Q: The target is an HTH luxR-type domain-containing protein: MNNSNIPCYVRSNIEEHNITAHIWVYPSLTEAECEVLELLVKGYSVTRISESRFRSVKTVSLQKHQIYRKLGIRNDITFWLDLSLSSRVKMKFTYKEGTVKESPLSCLNNESNIAHNISCKNP

The starting binder is a nanobody, numbered sequentially along its chain: QLQLVESGGGLVQAGGSLRLSCTASGSADRLGWFRQGPGKEREFVASINVGSGSTYYVDSVKGRFTISRDNAKNTLYLQMNSLKSEDTAVYYCAALVRGDPSITIHWGKGTRVTVSS

A model of the two together, with the target as the first chain:
């Protein structure tokens, strides 16, 4: 059960850009922390996470603090940047099928593909 | 489509007890109680994971409130003892249904609890 544990997988649809973000966090989070991370990635506030998980705000706040500590996230403002820079995190972005000409982010296929203006569907 | 019907609210003197009930029309992964006091936002009170039976409470009600479930009647209960004026609120039954890709939360209409001094 060392570093070969199944990674925490979370996803978020970013409808304004027709993109789904896929995030894998390799074994450092508890199951509860992984579920909280999924909601943080979707942009939920602590109060909304409390409702979505049927847990107190205090519990959710403590879990959020632990996630940030474990992944090197400094604060809410730097959340996505720090998440993308974490050595335990892999990110991939896919475009909505049938509505995009190509997915420039998916063709980079590295841990933190946030570059735009890149097309490489034919390697 | 999942319906939740609360009952058991009312007026009670401080130090008294009430038992809230909530009958669910279908299955859920988690069941719980939230409450909204006068001029406050809705807050989590207690929950139960249907599969594991694990229960959780907000600190302010620990030791006074007990959540339980009757599988045969598909009914969720909240036993509220040693009631205080700050427990005055509308209490909502809630059910979390895990779907793929989304989680759905169903809310009851609420039952009012008033604790008088």
């Amino acid at each position: 059960m060392n570093n070969s544990n199944i990674p925490c997988y979370v996803r978020s649809n970013i409808e304004e850009h027709n993109i789904t973000a896929h995030i894998w966090v390799y074994p450092s989070l508890t199951e509860a922390e992984c579920e909280v991370l999924e909601l943080l990635v979707k942009g939920y506030s602590v109060t909304r996470i409390s409702e979505s998980r049927f847990r107190s705000v205090k519990t959710v706040s403590l879990q959020k603090h632990q996630i940030y500590r474990k992944l090197g996230i400094r604060n809410d403002i730097t959340f996505w940047l720090d998440l993308s820079l974490s050595s335990r995190v892999k990110m991939k972005f896919t475009y909505k099928e049938g509505t995009v000409k190509e997915s420039p982010l998916s063709c980079l296929n590295n841990e933190s593909n946030i570059a735009h203006n890149i097309s490489c569907k034919n390697p | 489509q999942l319906q939740l019907v609360e009952s058991g609210g009312g007026l009670v003197q401080a130090g008294g007890s009430l038992r809230l009930s909530c009958t669910a029309s279908g299955s859920a992964d988690r069941l719980g109680w939230f409450r909204q006091g006068p001029g406050k936002e809705r807050e989590f009170v207690a929950s139960i994971n249907v599969g594991s039976g694990s229960t959780y409470y907000v600190d302010s009600v620990k030791g006074r409130f007990t959540i339980s479930r009757d599988n045969a009647k598909n009914t969720l209960y909240l036993q509220m003892n040693s009631l205080k004026s700050e427990d005055t609120a509308v209490y909502y039954c809630a059910a979390l249904v895990r779907g793929d890709p989304s989680i759905t939360i169903h809310w009851g209409k609420g039952t009012r609890v008033t604790v008088s001094s």

A: Every structure and binding outcome here is a computational prediction, not an assay result.

Q: Can a mutant with arginine in place of the binder's Tyr56 out-bind this starting baseline?

A: No, it is predicted to fall far short. Tyr56 lies against the target's Arg55 and hydrogen-bonds to it, while the mutant has no reliable binding pose. Repulsion between the two arginines is a likely cause.

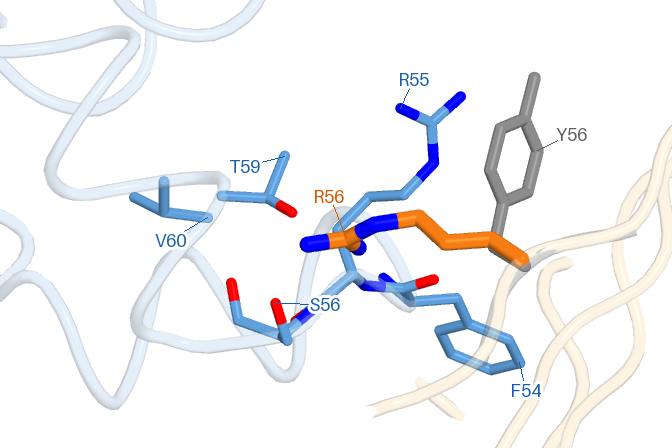
Arginine in place of Tyr56, overlaid on the baseline pose, with the old side chain gray, the new one orange, and target Phe54, Arg55, Ser56, Thr59 and Val60 blue. These views use one predicted model apiece and draw its polar contacts as dashes; the text counts only contacts that most of the models share.

Q: Imagine glutamate in place of Tyr56 instead. How does the affinity compare?

A: Predicted affinity is lower than the baseline's. Glutamate keeps contact with target Arg55 and forms a salt bridge to it, but the binder's Arg30 loses its hydrogen bond to the backbone of target Arg53. An opposite charge apparently cannot make up for the tyrosine.

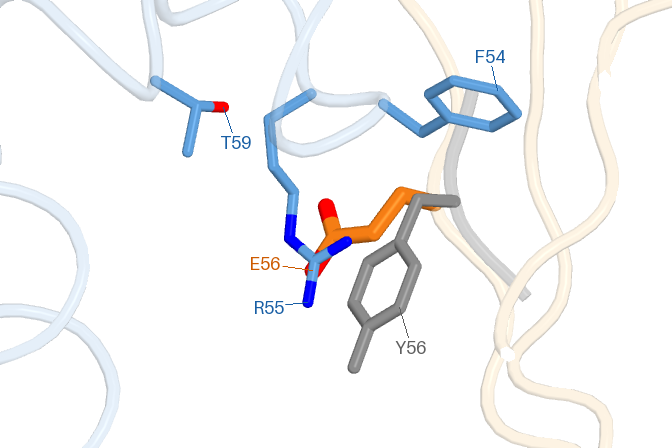
Glutamate in place of Tyr56, with target Phe54, Arg55 and Thr59.

Q: Suppose the binder has leucine in place of Arg98. Does it bind more poorly?

A: Yes, far more poorly in the prediction, with no dependable placement on the target. Arg98 has no lasting target contact in the baseline, so the contacts do not explain this.

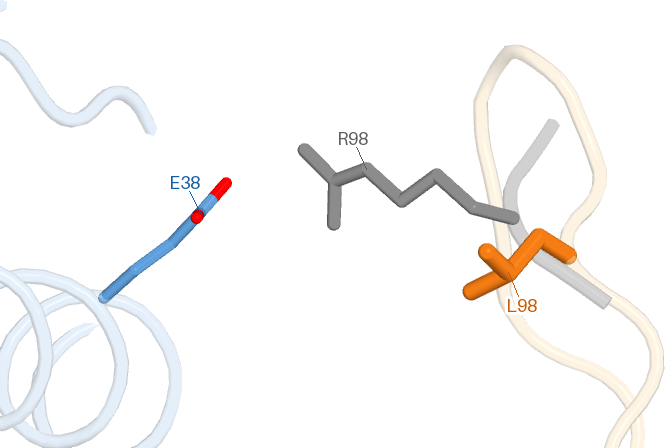
Leucine in place of Arg98, with target Glu38.

Q: Is isoleucine in place of the binder's Ala95 better, worse or a tie?

A: A predicted tie, so the baseline stays. Either residue only grazes target Phe54, which may be why the extra bulk matters little.

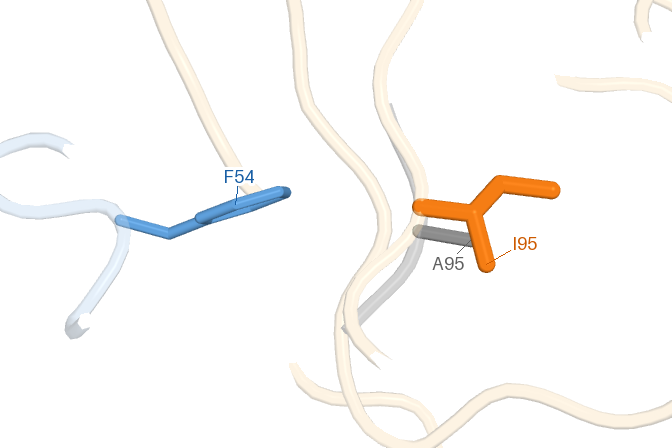
Isoleucine in place of Ala95, with target Phe54.

Q: Can a binder with glycine in place of Ser47 and alanine in place of Tyr56 beat the baseline?

A: No, its computed binding is far weaker, and its pose is uncertain. Ser47 normally rests against target Phe54 and hydrogen-bonds to its backbone, while Tyr56 holds target Arg55. The swaps remove both hydroxyls and the ring, though their separate costs are unknown.

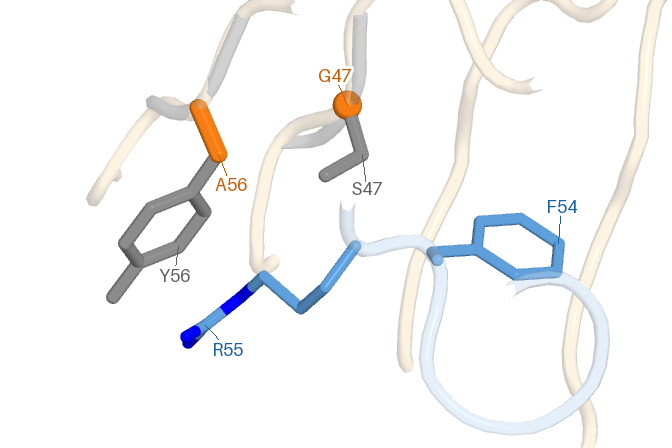
Glycine in place of Ser47 and alanine in place of Tyr56, overlaid on the baseline pose with target Phe54 and Arg55.

Q: Picture the binder with only tryptophan in place of Ser47. What happens to affinity?

A: It is expected to drop sharply. No convincing complex emerges, probably because the large ring cannot fit where serine meets the backbone of target Phe54.

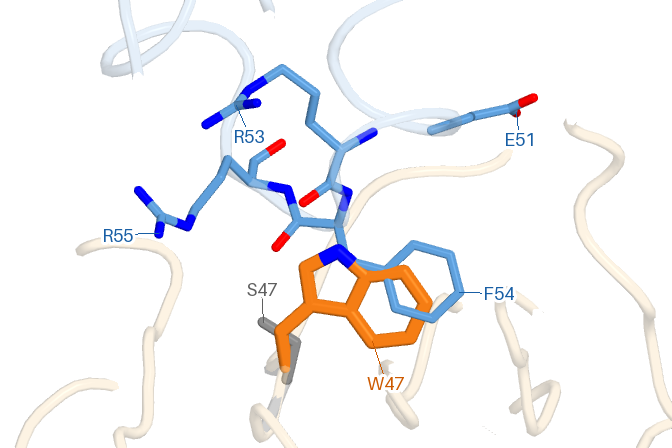
Tryptophan in place of Ser47, overlaid on the baseline pose with target Glu51, Arg53, Phe54 and Arg55.

Q: Suppose it carries tryptophan in place of Gly32 and valine in place of Ser47. Is it a poorer binder?

A: Yes, a much poorer one as modelled, without a settled pose. Gly32 just brushes target Phe54, so tryptophan may crowd that residue, and valine lacks the hydroxyl that bonds to its backbone. Either swap could be responsible.

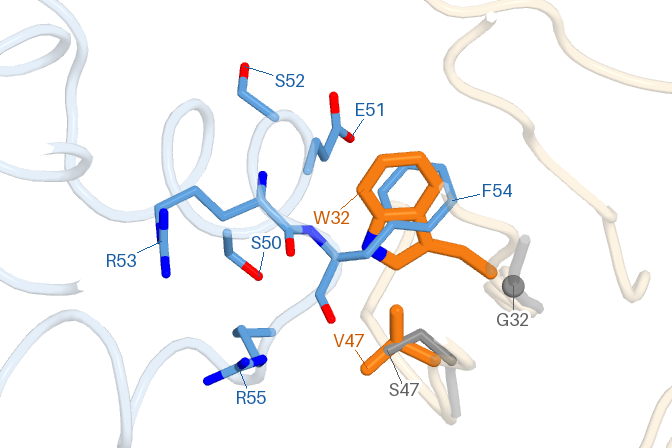
Tryptophan in place of Gly32 and valine in place of Ser47, overlaid on the baseline pose with target Ser50 through Arg55.

Q: Better, worse or a tie for a binder with tyrosine in place of Arg30 and isoleucine in place of Gly32?

A: Far worse, by prediction. In the baseline, Arg30 reaches three target residues: it forms a salt bridge with Glu35, hydrogen-bonds to the Arg53 backbone and leans on Phe54. The mutant cannot be placed reliably, perhaps through lost charge, added bulk at position 32, or both.

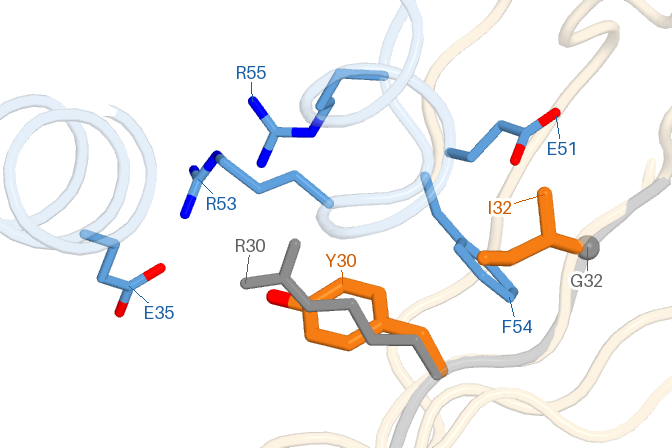
Tyrosine in place of Arg30 and isoleucine in place of Gly32, overlaid on the baseline pose with target Glu35, Arg53 and Phe54.

Q: Can tyrosine in place of Arg30 out-bind the baseline when paired with methionine in place of Gly32?

A: No, predicted binding again falls far short. Methionine is more flexible than isoleucine, yet this pair also leaves the binder without a clear seat around target Phe54.

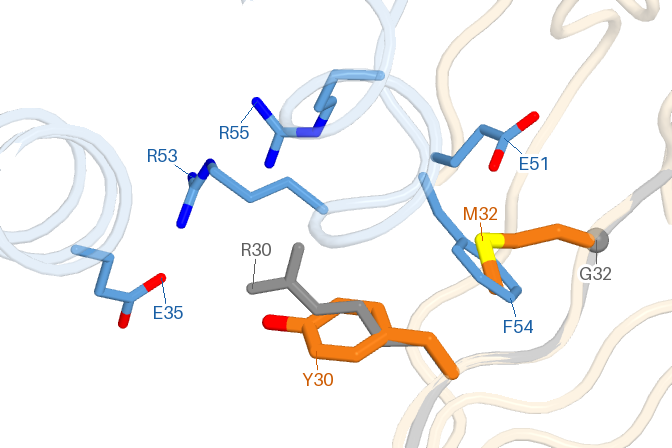
Tyrosine in place of Arg30 and methionine in place of Gly32, overlaid on the baseline pose with target Glu35, Arg53 and Phe54.

Q: Imagine the binder differs only by alanine in place of Gly32. How does its affinity compare?

A: It is computed to be far lower. One added methyl group is enough to make the pose unreliable. Glycine may leave essential room for target Phe54, or allow a backbone shape that other residues resist.

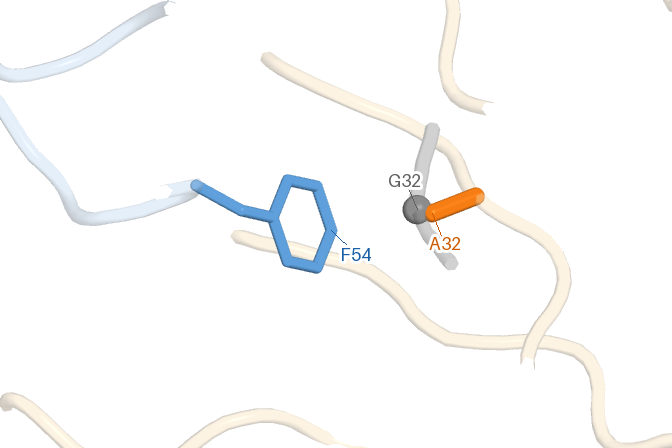
Alanine in place of Gly32, with target Phe54.

Q: With phenylalanine in place of Tyr56, does the binder become poorer?

A: Yes, its predicted binding is weaker. The ring still lies against target Arg55, but the hydrogen bond is gone, suggesting that tyrosine's hydroxyl contributes.

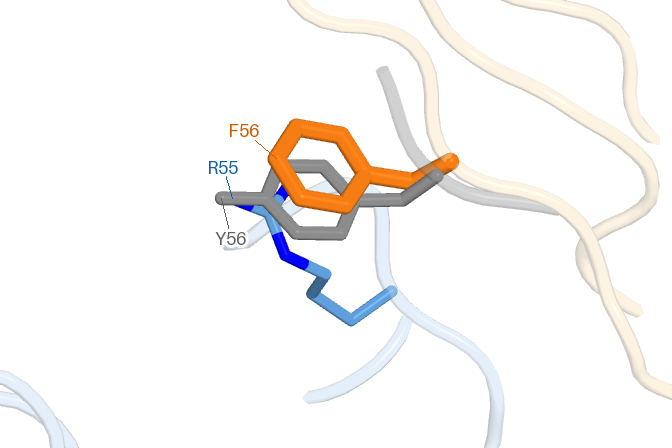
Phenylalanine in place of Tyr56, with target Arg55.

Q: How does arginine in place of the binder's Leu96 rate: better, worse or a tie?

A: Better in the prediction, and this mutant becomes the baseline. Arginine keeps leucine's contact with target Phe54 and adds a hydrogen bond to the backbone of target Ser52. Its long stem and polar tip seem to suit a ring beside exposed backbone. The binder's Ile105 also gains contact with target Glu51, and its Arg30 no longer sits near the like charge of target Arg53.

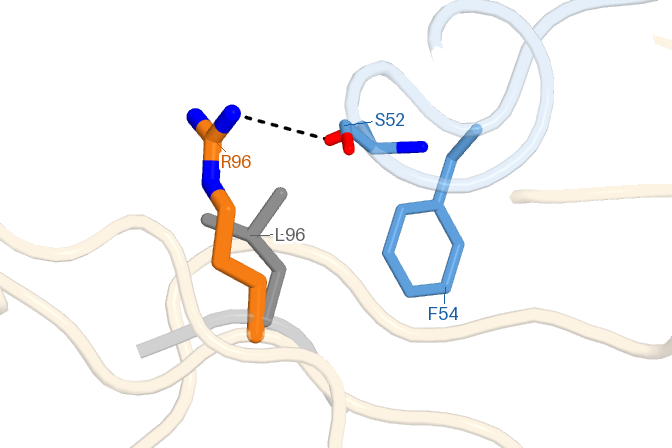
Arginine in place of Leu96, with target Ser52 and Phe54.

Q: Can a binder with isoleucine in place of Leu31 and glycine in place of Ser102 out-bind that new baseline?

A: Yes, it is predicted to, and both swaps carry forward. Position 31 still only skims target Phe54, and position 102 has no regular target contact either way. The binder's Arg30 picks up the salt bridge to target Glu35 seen in the starting design, and is again near target Arg53. The benefit may be indirect, and neither swap can be credited alone.

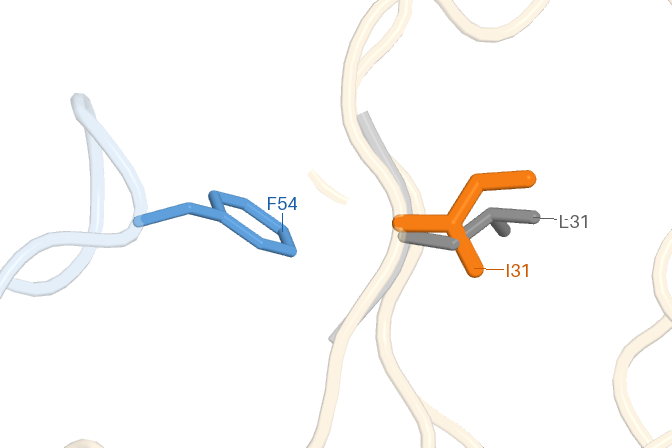
Isoleucine in place of Leu31, with target Phe54.

Q: Imagine that binder with leucine back in place of Ile31 and aspartate in place of Ser47. Where does its affinity stand?

A: Far below the baseline's, as computed, with no trustworthy pose. Leucine is compatible with the earlier complexes, so suspicion falls on aspartate, which puts a negative charge where serine bonds to the backbone of target Phe54.

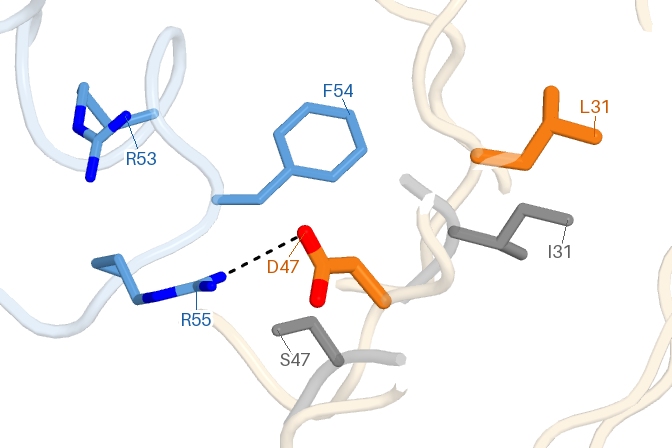
Leucine in place of Ile31 and aspartate in place of Ser47, with target Arg53, Phe54 and Arg55.

Q: Suppose the binder has glutamate in place of Gly32. Is it poorer?

A: Yes, far poorer by prediction. Glycine's light touch on target Phe54 gives way to an ill-defined complex. As with alanine, there may simply be no room for a side chain.

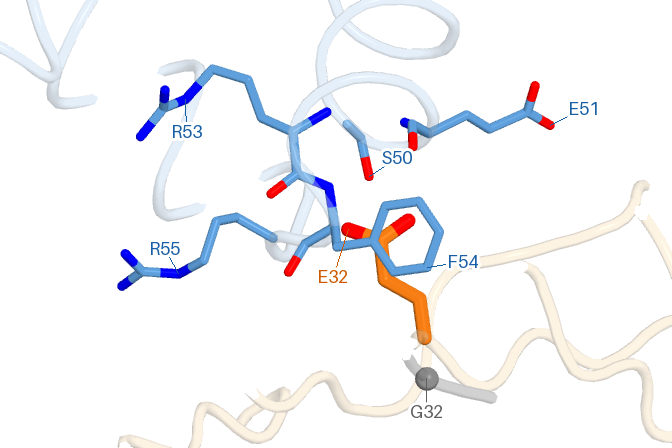
Glutamate in place of Gly32, overlaid on the baseline pose with target Ser50, Glu51, Arg53, Phe54 and Arg55.

Q: Better, worse or a tie for a binder with serine in place of Pro101 and valine in place of Ile105?

A: Better, as modelled, and both swaps are kept. Ser101 lightly brushes target Lys42, whereas proline has no consistent contact. Val105 keeps isoleucine's contact with target Phe54 but gives up target Ser52. Elsewhere, the binder's Arg98 gains a salt bridge with target Glu38 and its Ile103 settles against target Glu35, while its Arg30 loses the bridge to Glu35. The loop may be reseating, but the two swaps' effects cannot be separated.

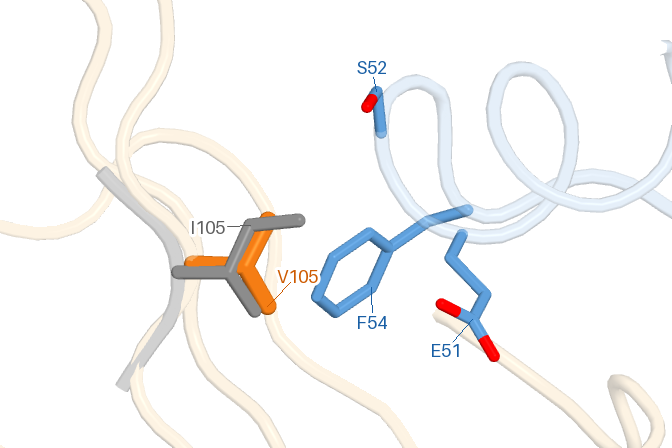
Valine in place of Ile105, with target Glu51, Ser52 and Phe54.

Q: Which design comes out best overall?

A: The one carrying Ile31, Arg96, Ser101, Gly102 and Val105, which has a confidently modelled interface and is predicted to bind far better than the start: QLQLVESGGGLVQAGGSLRLSCTASGSADRIGWFRQGPGKEREFVASINVGSGSTYYVDSVKGRFTISRDNAKNTLYLQMNSLKSEDTAVYYCAARVRGDSGITVHWGKGTRVTVSS

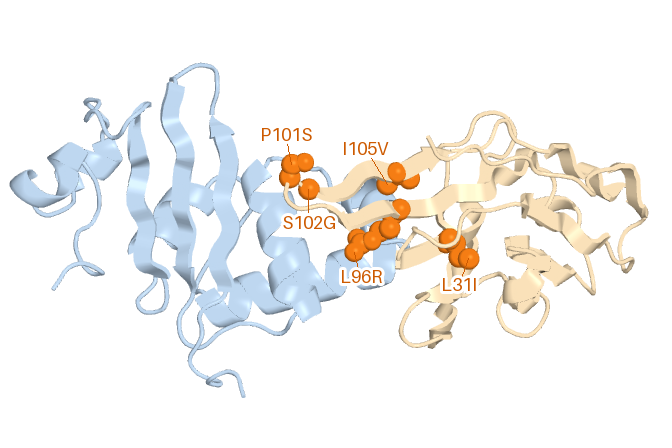
The final complex, with the target pale blue, the binder pale orange and side chains that differ from the start as orange spheres.

Q: What does this target want from a binder?

A: The predictions favor a close fit around target Phe54, supplied by the binder's Arg30, Phe34, Phe44, Ser47, Ala94, Arg96 and Val105. Within that group, Arg30, Ser47 and Arg96 also hydrogen-bond to the target backbone from Ser52 to Phe54.

Around this core, they favor complementary charges. The binder's Arg96 pairs with target Glu35, its Arg98 with target Glu35 and Glu38, its Arg42 with target Glu51, and its Asp59 with target Lys58. Against target Arg55, tyrosine is the best residue tried at binder position 56, although its hydrogen bond is absent from the final model.

They argue against any side chain at binder position 32, replacing the small, polar Ser47, a positive charge at position 56, and leucine in place of Arg98.